# Nanobody Meets SmpA/OmlA: An Interface Read One Mutant at a Time

## The starting design and how it sits

The target is the lipoprotein SmpA/OmlA domain-containing protein from *Cochleicola gelatinilyticus*. The binder is a nanobody, numbered sequentially along the chain shown. Everything here, structures and binding effects alike, is computed; nothing has been measured.

Target sequence: MFRMKKIPLIYLLFVFLSSCNTTPEDNALSTIEFDSETWKQFDGDTYPFRETMYENILYNDSIRALSKNEIISLLGQPNRTNEDFLYYLIAEKKLGFWVLHTKTLVFKFNDTQKIEWIKIHE

Starting nanobody: QVQLVQSGGGLVQAGGSLRLSCAASVRVSDLLTVGWYRQAPGKQRELVADISFDGSTSYADSGKGRFTISRDNAKNTVYLQMNRLKPEDTAVYYCHAIKGGRTLSDAWGQGTQVTVSS

The two are predicted to dock like this:
């Protein structure tokens, strides 16, 4: 398996005995700090920190292990939901009262309430 | 940081029972989820059972009906009760916890061997 830490091609050539070893860097990725209170901050108009934080959600294996209720506990109430989806507004670009662009973090859940995928819609 | 210390593994004959324990260094009521995973030789680590912050549980098909996950907040411990054990249940078992709240972090226990003889 090749890690997205995007190790130069030379690391691929040294994967002969990786099945027996867990490097400290790989273990460190499972301990990613995420501040849920900062994620939830709302200034009356926008969520000022979500655009700097959403990649830590999108690519986090610990978050992908969470159920729907656990996601809601962690991230707060979604801006919109339907049967199997949670939608969290990341950012909007406005011109006056017209919304020109939105960026939304979307969770899809399967029948057992586990995450099927996480995507950005913009 | 969450630290997890496991106990309760060993050798048992098929049809027998074992209870695995996972003691946490923080209050287990502060954990968003605790799961038990297992890894047999040559296989990938797989989820066996988990328990959520709200007390809800889920089970992999391989142990459904035979395994029970539970939590004792007073002892800061999560248990996996394994009944009617089969040789196919032989693996190293790991507990895993995700702590939510202000910061998200996770930890793995050290692992315990379960060996089921026929």
């Amino acid at each position: 398996m090749f890690r997205m830490k995007k190790i130069p091609l030379i690391y691929l050539l040294f994967v002969f005995l990786s099945s027996c070893n867990t490097t400290p860097e790989d273990n460190a990725l499972s301990t990613i700090e995420f501040d849920s209170e900062t994620w939830k901050q709302f200034d009356g108009d926008t969520y000022p920190f979500r655009e700097t934080m959403y990649e830590n959600i999108l690519y986090n294996d610990s978050i992908r292990a969470l159920s729907k209720n656990e996601i809601i506990s962690l991230l707060g109430q979604p801006n919109r939901t339907n049967e199997d989806f949670l939608y969290y507004l990341i950012a909007e670009k406005k011109l006056g009262f017209w919304v020109l662009h939105t960026k939304t973090l979307v969770f899809k859940f399967n029948d057992t309430q586990k995450i099927e995928w996480i995507k950005i819609h913009e | 940081q969450v630290q997890l210390v496991q106990s309760g593994g060993g050798l048992v004959q098929a049809g027998g029972s074992l209870r695995l324990s996972c003691a946490a260094s923080v209050r287990v009521s502060d954990l968003l989820t605790v799961g038990w995973y297992r890894q047999a030789p040559g296989k990938q680590r797989e989820l066996v059972a988990d328990i959520s912050f709200d007390g809800s549980t889920s089970y992999a098909d391989s142990g459904k009906g035979r395994f029970t996950i539970s939590r004792d907040n007073a002892k800061n411990t999560v248990y996996l009760q394994m009944n009617r054990l089969k040789p196919e249940d032989t693996a190293v078992y790991y507990c895993h916890a995700i702590k939510g709240g202000r910061t998200l972090s996770d930890a793995w226990g050290q692992g315990t061997q379960v060996t089921v003889s026929s």

The nanobody sits against a target surface made of helix and strand. From CDR1, Leu32 packs on the target's Leu66 and Glu70. From CDR2, Ser52 hydrogen-bonds to Glu70 and packs on it, Phe53 packs on Glu70 and Ser73, and Asp50 forms a salt bridge with the target's Lys114. From CDR3, Ile98 packs on the target's Ser62 and Leu66, and Leu104 packs on Ile63.

Each mutant below is made from the best design so far, called the parent sequence. Try to answer each question before reading its result.

## Serine 52 to proline

Can the serine 52 to proline mutant out-bind the parent sequence?

Result: No, it is predicted to fall short, and the parent sequence stays.

Ser52, in CDR2, hydrogen-bonds to the target's Glu70 and packs on it. With Pro52 the model no longer settles on a reliable placement. Proline's side chain has no hydroxyl, so the likely cost is the polar contact with Glu70.

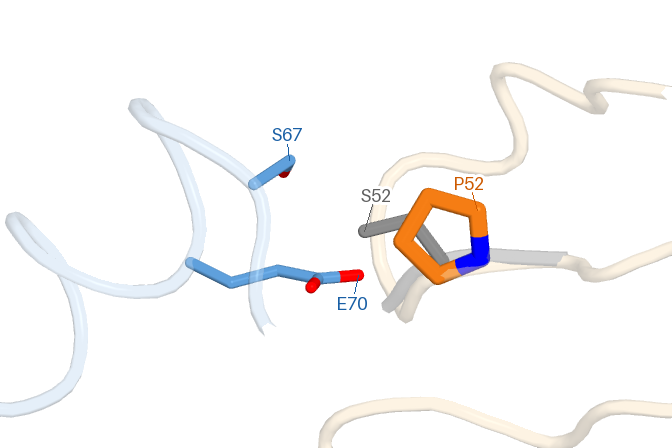
Serine 52 to proline, laid onto the earlier design's pose, with the old side chain gray, the new one orange, and the target's Ser67 and Glu70 blue. Dashes in these pictures mark polar contacts in a single prediction; only those that persist from model to model count as bonds in the text.

## Leucine 32 to isoleucine

Does the leucine 32 to isoleucine mutant represent an improvement in binding to the target?

Result: No, a predicted regression; the parent sequence is kept.

Leu32, in CDR1, packs on the target's Leu66 and Glu70. Ile32 is just as greasy, yet its modelled position cannot be trusted. Since hydrophobicity is preserved, the shape of the side chain probably matters here.

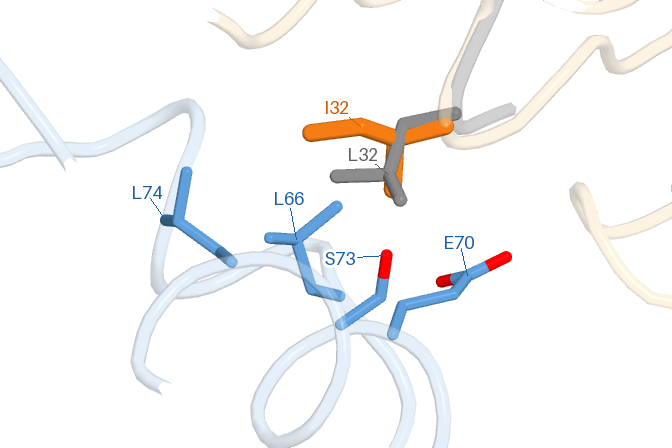
Leucine 32 to isoleucine, with the target's Leu66, Glu70, Ser73 and Leu74.

## Phenylalanine 53 to tyrosine, with threonine 103 to tyrosine

Classify the effect of this pair of substitutions on interface affinity: enhancing, neutral, or detrimental?

Result: Detrimental, by prediction. Neither substitution is carried forward.

In the parent sequence, Phe53 of CDR2 packs on the target's Glu70 and Ser73, while Thr103 of CDR3 only grazes Phe34. The mutant yields no dependable contacts at either position. Tyrosine 53 adds a hydroxyl that may suit this packed spot poorly, but the two changes cannot be separated.

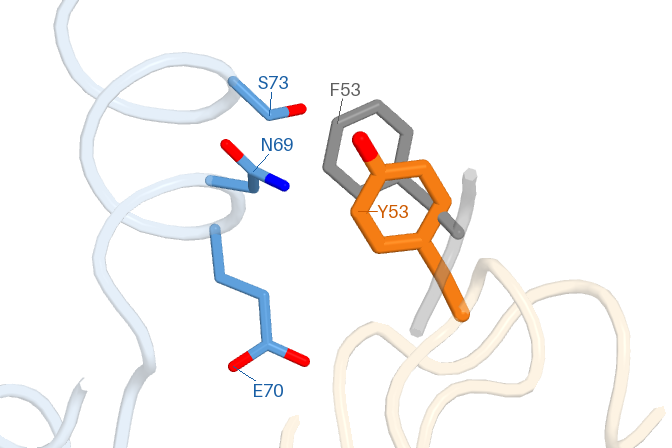
Phenylalanine 53 to tyrosine, with the target's Asn69, Glu70 and Ser73.

## Glycine 101 to valine, with leucine 104 to glutamine

Can this double mutant out-bind the parent sequence?

Result: No, it ties in the prediction, so the parent sequence stays.

Both positions are in CDR3, and the nanobody adopts a different pose. Val101 lightly touches the target's Glu37, where Gly101 lightly touched Ser36. Leu104 packed on Ile63; Gln104 instead packs on Thr31 and hydrogen-bonds to it. The new polar contact may offset the lost greasy one.

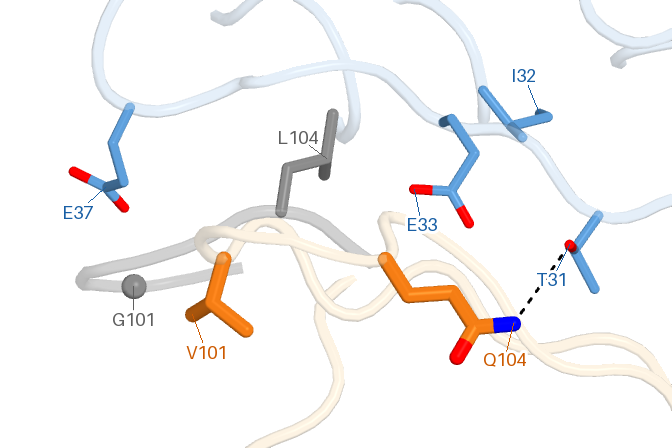
Leucine 104 to glutamine and glycine 101 to valine, the old binder laid onto the new pose, with the target's Thr31, Ile32, Glu33 and Glu37.

## Leucine 32 to methionine, with phenylalanine 53 to tyrosine

Does this double mutant represent an improvement in binding to the target?

Result: No, a regression is predicted. The parent sequence is unchanged.

Leu32 and Phe53 both pack on the target's Glu70, with Leu32 also reaching Leu66 and Phe53 reaching Ser73. Once both are replaced, the model offers no convincing arrangement. Methionine stays hydrophobic but is more flexible, which may weaken the packing; the share owed to each substitution is unknown.

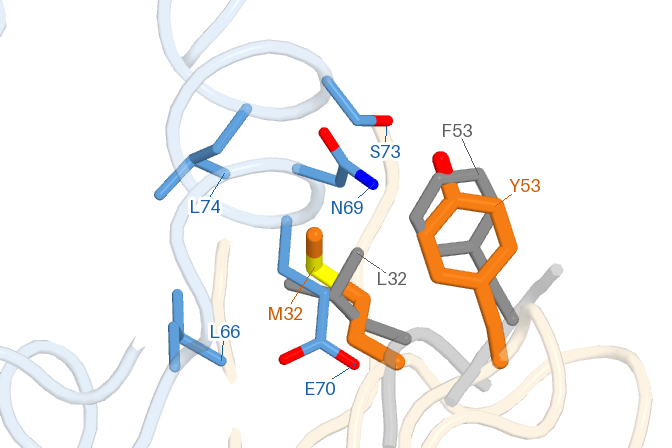
Leucine 32 to methionine and phenylalanine 53 to tyrosine, with the target's Leu66, Asn69, Glu70, Ser73 and Leu74.

## Glycine 101 to leucine

Classify the effect of glycine 101 to leucine on interface affinity: enhancing, neutral, or detrimental?

Result: Neutral, by prediction; the parent sequence stays in place.

Gly101 in CDR3 makes only slight contact with the target's Ser36, and so does Leu101. The pose shifts, and the binder's Asp106 gains a hydrogen bond to the target's Ser62. The larger side chain finds little surface to cover, which probably explains why its bulk brings no gain.

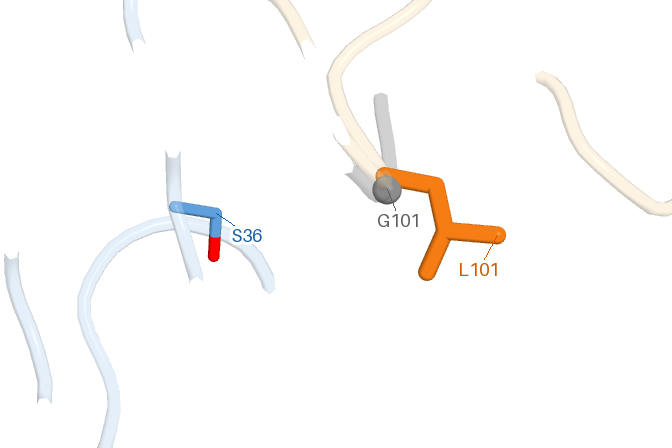
Glycine 101 to leucine, with the target's Ser36.

## Leucine 32 to glutamine

Can the leucine 32 to glutamine mutant out-bind the parent sequence?

Result: No, it is predicted to fall short, and is set aside.

Leu32 offers a greasy side chain to the target's Leu66 and Glu70. Gln32 puts a polar one there, and the computed complex becomes uncertain. A polar group is likely a poor match for Leu66.

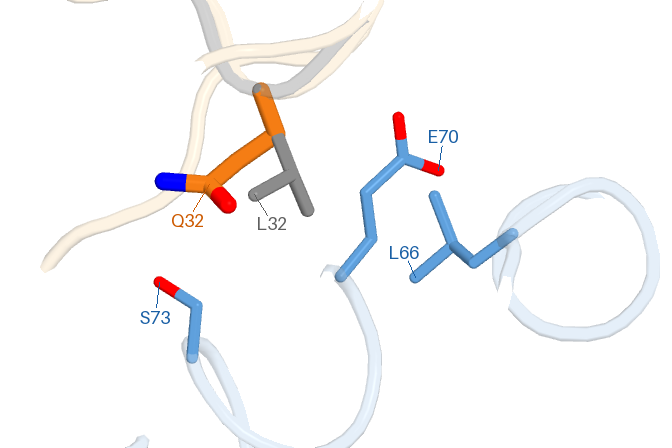
Leucine 32 to glutamine, laid onto the earlier design's pose, with the target's Leu66, Glu70 and Ser73.

## Serine 52 to aspartate, with aspartate 106 to glutamate

Does this double mutant represent an improvement in binding to the target?

Result: No, a predicted regression. The parent sequence remains the one to beat.

Ser52 hydrogen-bonds to the target's Glu70; Asp106, in CDR3, merely brushes Ser62. No reliable contacts survive in the mutant's model. Asp52 would bring a negative charge towards the negative Glu70, so repulsion is a plausible cause, though the change at 106 is mixed in.

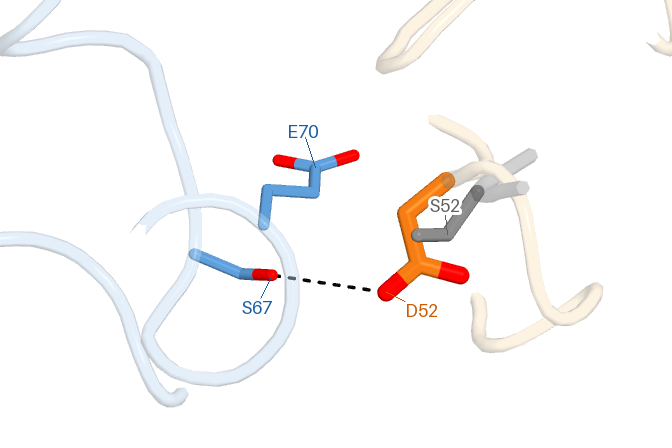
Serine 52 to aspartate, with the target's Ser67 and Glu70.

## Serine 52 to arginine

Classify the effect of serine 52 to arginine on interface affinity: enhancing, neutral, or detrimental?

Result: Detrimental, by prediction, so Ser52 stays in the parent sequence.

Arginine's positive charge should attract the target's Glu70, which Ser52 already contacts. Even so, the model cannot place Arg52 with any assurance. Opposite charge is evidently not sufficient in the prediction; arginine's much greater size may be the problem.

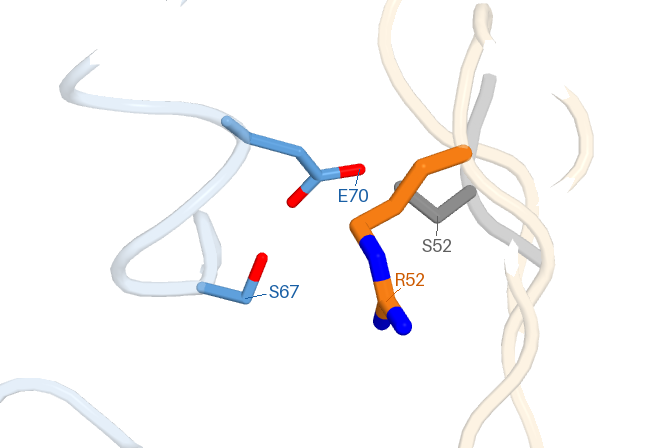
Serine 52 to arginine, with the target's Ser67 and Glu70.

## Aspartate 106 to alanine

Can the aspartate 106 to alanine mutant out-bind the parent sequence?

Result: Yes, it is predicted to. Ala106 is carried forward into a new parent sequence.

Asp106, in CDR3, has only a faint contact with the target's Ser62. Ala106 touches Ser62 and Ser30, both lightly. The contacts barely change, so they explain little; removing a charge that has no charged partner here may help.

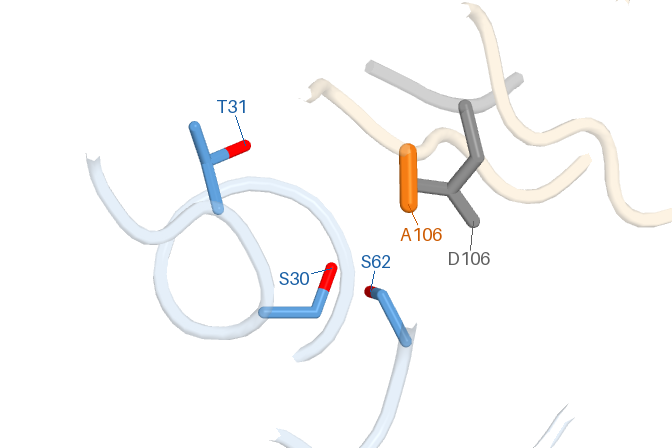
Aspartate 106 to alanine, with the target's Ser30, Thr31 and Ser62.

## Serine 52 to phenylalanine, with isoleucine 98 to lysine

Does this double mutant represent an improvement in binding to the target?

Result: No, a large regression is predicted. The parent sequence, now with Ala106, stays.

Ser52 bonds to the target's Glu70, and Ile98 of CDR3 packs on Ser62 and Leu66. The mutant has no believable pose. Lys98 puts a charge where a greasy side chain met Leu66, a likely penalty, but Phe52 also removes the serine hydroxyl, and the two effects are not separated.

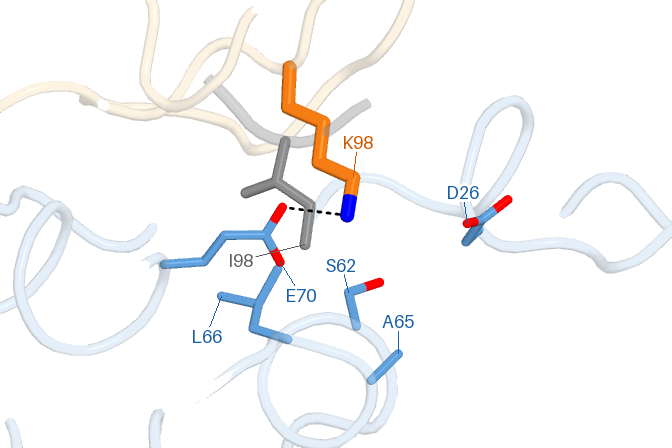
Isoleucine 98 to lysine, with the target's Asp26, Ser62, Ala65, Leu66 and Glu70.

## Leucine 32 to asparagine, with aspartate 50 to tyrosine

Classify the effect of this pair of substitutions on interface affinity: enhancing, neutral, or detrimental?

Result: Strongly detrimental, by prediction; both are dropped.

Leu32 packs on the target's Leu66 and Glu70, and Asp50 of CDR2 holds a salt bridge with Lys114. The double mutant's interface cannot be modelled with confidence. Asparagine is polar and tyrosine carries no negative charge, so both contacts are probably compromised, in unknown proportions.

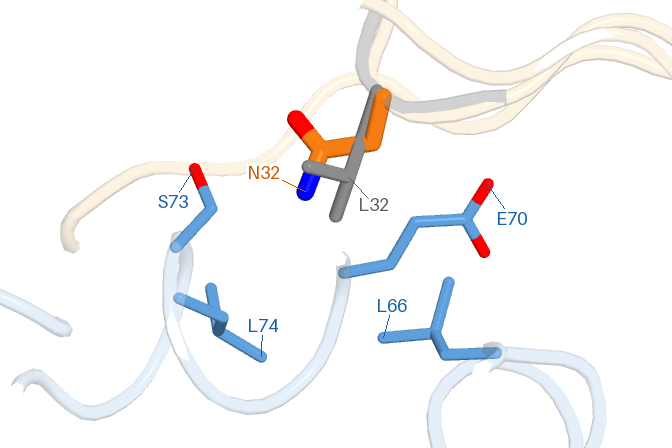
Leucine 32 to asparagine, laid onto the earlier design's pose, with the target's Leu66, Glu70, Ser73 and Leu74.

## Leucine 104 to glycine

Can the leucine 104 to glycine mutant out-bind the parent sequence?

Result: No, it is predicted to fall far short, and Leu104 is retained.

In this parent sequence, Leu104 packs on the target's Ile63 and Leu74, and its backbone hydrogen-bonds with the backbone of Phe34. Gly104 leaves the model without a firm pose. Glycine has no side chain to fill the greasy contact, which is the likely loss.

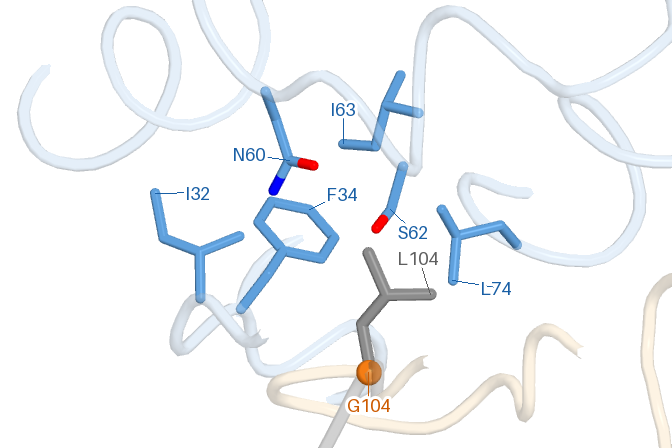
Leucine 104 to glycine, laid onto the earlier design's pose, with the target's Ile32, Phe34, Asn60, Ser62, Ile63 and Leu74.

## Arginine 102 to tyrosine

Does the arginine 102 to tyrosine mutant represent an improvement in binding to the target?

Result: No, the prediction is a large regression. The parent sequence keeps Arg102.

Arg102, in CDR3, lies loosely along the target's Phe34, Asp35, Ser36 and Glu37. With Tyr102 the predicted pose becomes unreliable. Tyrosine lacks the positive charge that may favor Asp35 and Glu37.

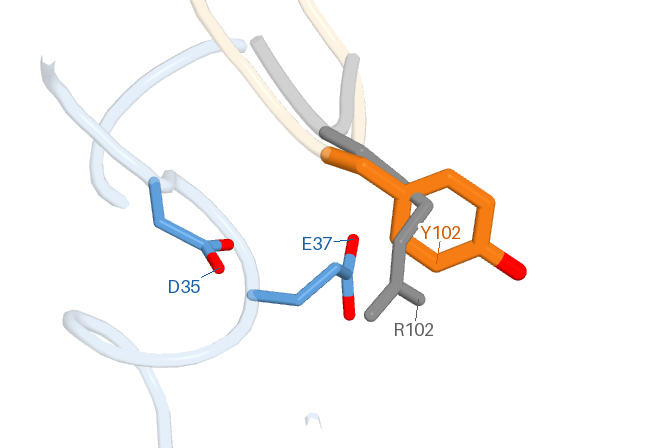
Arginine 102 to tyrosine, with the target's Asp35 and Glu37.

## Threonine 33 to lysine, with arginine 102 to tyrosine

Classify the effect of this pair of substitutions on interface affinity: enhancing, neutral, or detrimental?

Result: Enhancing, by prediction. Lys33 and Tyr102 both join the parent sequence.

Thr33, in CDR1, hydrogen-bonds to the target's Glu70. Lys33 forms a salt bridge with Glu70 and packs on it and on Leu66, while Tyr102 packs on Glu37. The salt bridge between Asp50 and the target's Lys114 disappears. Tyr102 alone fails from this same parent sequence, so the gain depends on Lys33 being present, probably through its charge pairing. Lys33 alone is untested.

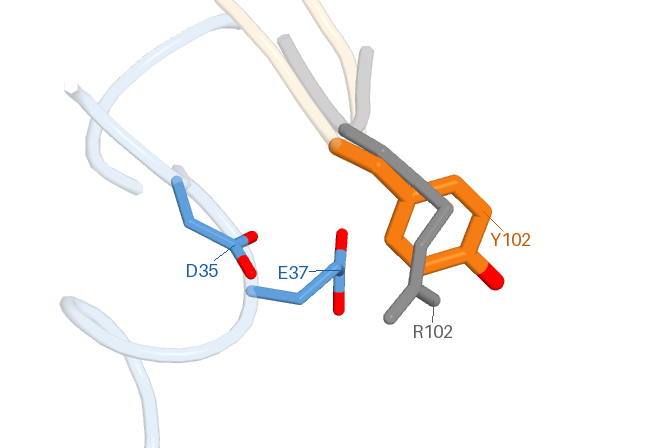
Arginine 102 to tyrosine, with the target's Asp35 and Glu37.

## Glycine 101 to alanine, with alanine 107 to glycine

Can this double mutant out-bind the parent sequence?

Result: No, it ties in the prediction, and the parent sequence stays.

The backbone of Gly101 hydrogen-bonds to the target's Ser36, including that residue's backbone. Ala101 holds no lasting contact, and position 107 has none before or after. However, the neighboring Tyr102 gains a backbone-to-backbone hydrogen bond with Ser36, which may make up the difference.

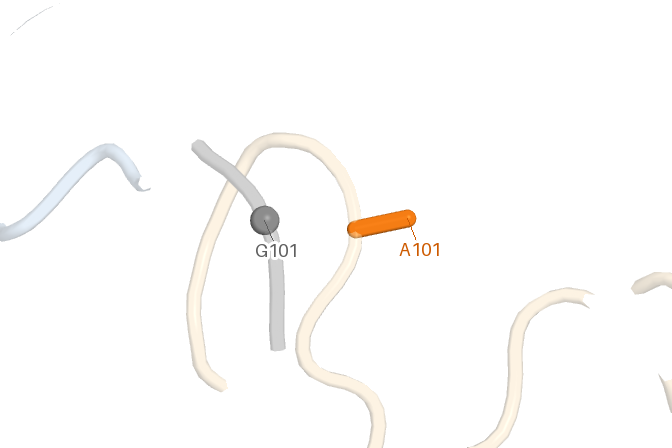
Glycine 101 to alanine, the old binder laid onto the new pose, with no target residue close enough to be drawn.

## Serine 105 to glutamate

Does the serine 105 to glutamate mutant represent an improvement in binding to the target?

Result: Yes, a predicted improvement, and Glu105 enters the parent sequence.

Ser105, in CDR3, only skims the target's Ser30 and Thr31. Glu105 hydrogen-bonds to Ser30 and packs on Thr31 and Ile32. Val2, in the nanobody's framework, also packs on Ser30 and gains backbone hydrogen bonds to it, while Gly101 loses its bonds to Ser36. Glutamate's longer, polar side chain probably reaches what serine cannot.

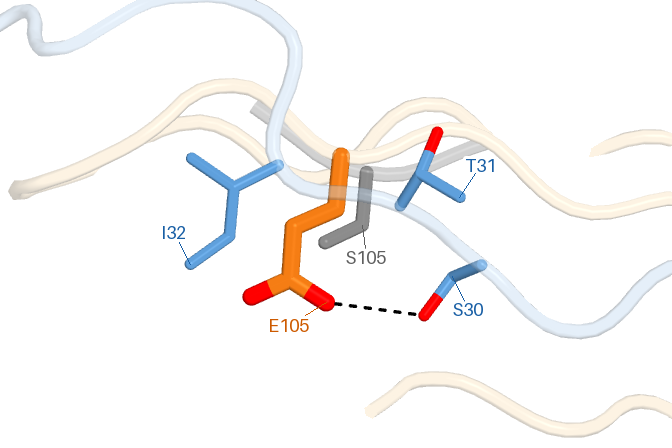
Serine 105 to glutamate, with the target's Ser30, Thr31 and Ile32.

## Leucine 104 to aspartate

Classify the effect of leucine 104 to aspartate on interface affinity: enhancing, neutral, or detrimental?

Result: Strongly detrimental, by prediction; the parent sequence is unchanged.

Leu104 now packs on the target's Glu33, Phe34, Ile63 and Leu74, with backbone hydrogen bonds to Glu33 and Phe34. Asp104 leaves no pose worth relying on. A negative charge is a likely misfit among greasy residues and beside Glu33.

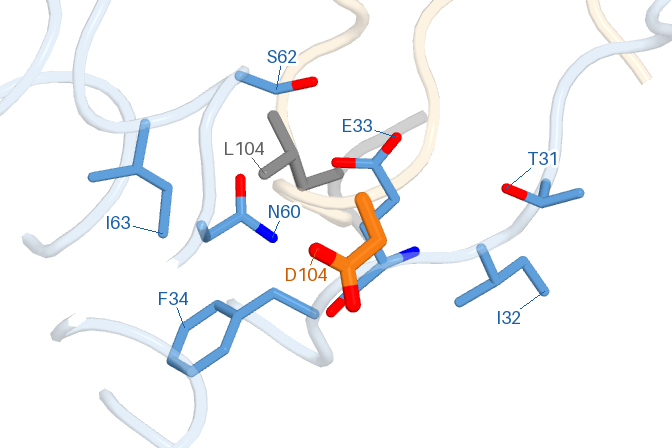
Leucine 104 to aspartate, laid onto the earlier design's pose, with the target's Thr31, Ile32, Glu33, Phe34, Asn60, Ser62 and Ile63.

## Leucine 32 to isoleucine, in the newer parent sequence

Can the leucine 32 to isoleucine mutant out-bind the parent sequence this time?

Result: No, it is predicted to fall far short, and Leu32 stays.

Here the model does show contacts. Ile32 packs on the target's Glu70 and Leu74, whereas Leu32 packs on Leu66 and Glu70. The pose shifts, and Val2 loses its packing and hydrogen bonds at Ser30. The differently branched side chain probably cannot hold the same arrangement.

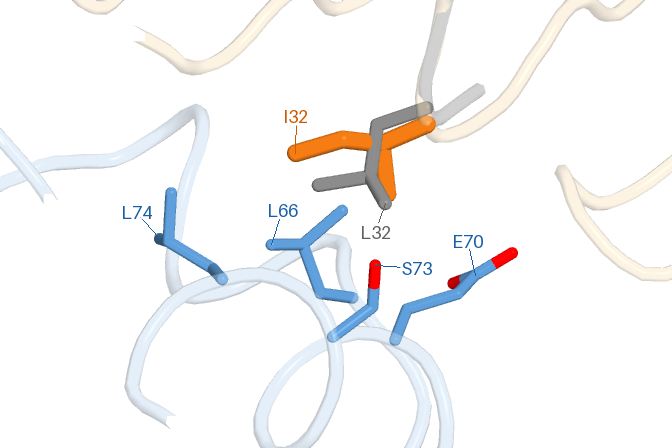
Leucine 32 to isoleucine, with the target's Leu66, Glu70, Ser73 and Leu74.

## The final design

The best design is the last parent sequence, carrying Lys33, Tyr102, Glu105 and Ala106. It is predicted to bind far better than the starting design, with moderate confidence in its modelled interface.

Final nanobody: QVQLVQSGGGLVQAGGSLRLSCAASVRVSDLLKVGWYRQAPGKQRELVADISFDGSTSYADSGKGRFTISRDNAKNTVYLQMNRLKPEDTAVYYCHAIKGGYTLEAAWGQGTQVTVSS

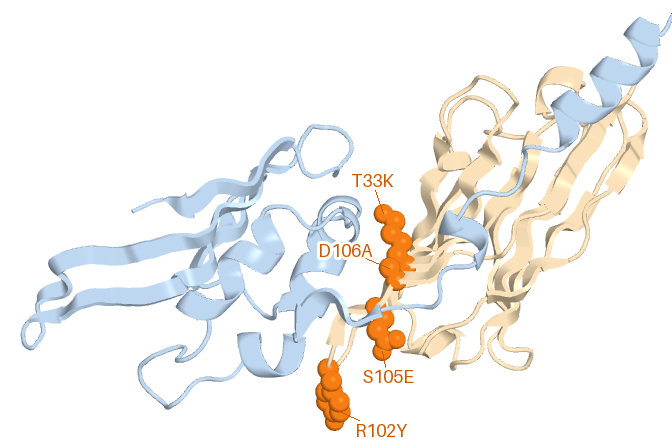
The whole final complex, target pale blue and binder pale orange, with the side chains that differ from the start as orange spheres.

## What this target wants from a binder

The predictions favor a greasy core with well-placed polar contacts around it. At position 32, they favor leucine: isoleucine fails twice, glutamine fails alone, and methionine and asparagine fail in pairs. At 104, leucine is again the safest choice. Glycine and aspartate are heavily penalized, although glutamine ties when paired with valine 101 in a different pose. Keeping Ile98 and Phe53 also looks sensible, but their replacements are only tested alongside other changes.

Around the target's Glu70, the predictions favor a small serine at 52 and, with Tyr102, a lysine at 33. Proline, aspartate and arginine all do worse at 52, as does phenylalanine in a pair, so a positive charge helps only where it fits. Tyrosine at 102 is best avoided without Lys33.

Near the target's Ser30, a glutamate at 105 and an uncharged alanine at 106 are favored, with the framework's Val2 adding contacts. Position 101 appears tolerant: valine, leucine and alanine all tie there, two of them in pairs, so it offers little to gain. The salt bridge from Asp50 to the target's Lys114 seems dispensable, since the best design lacks it.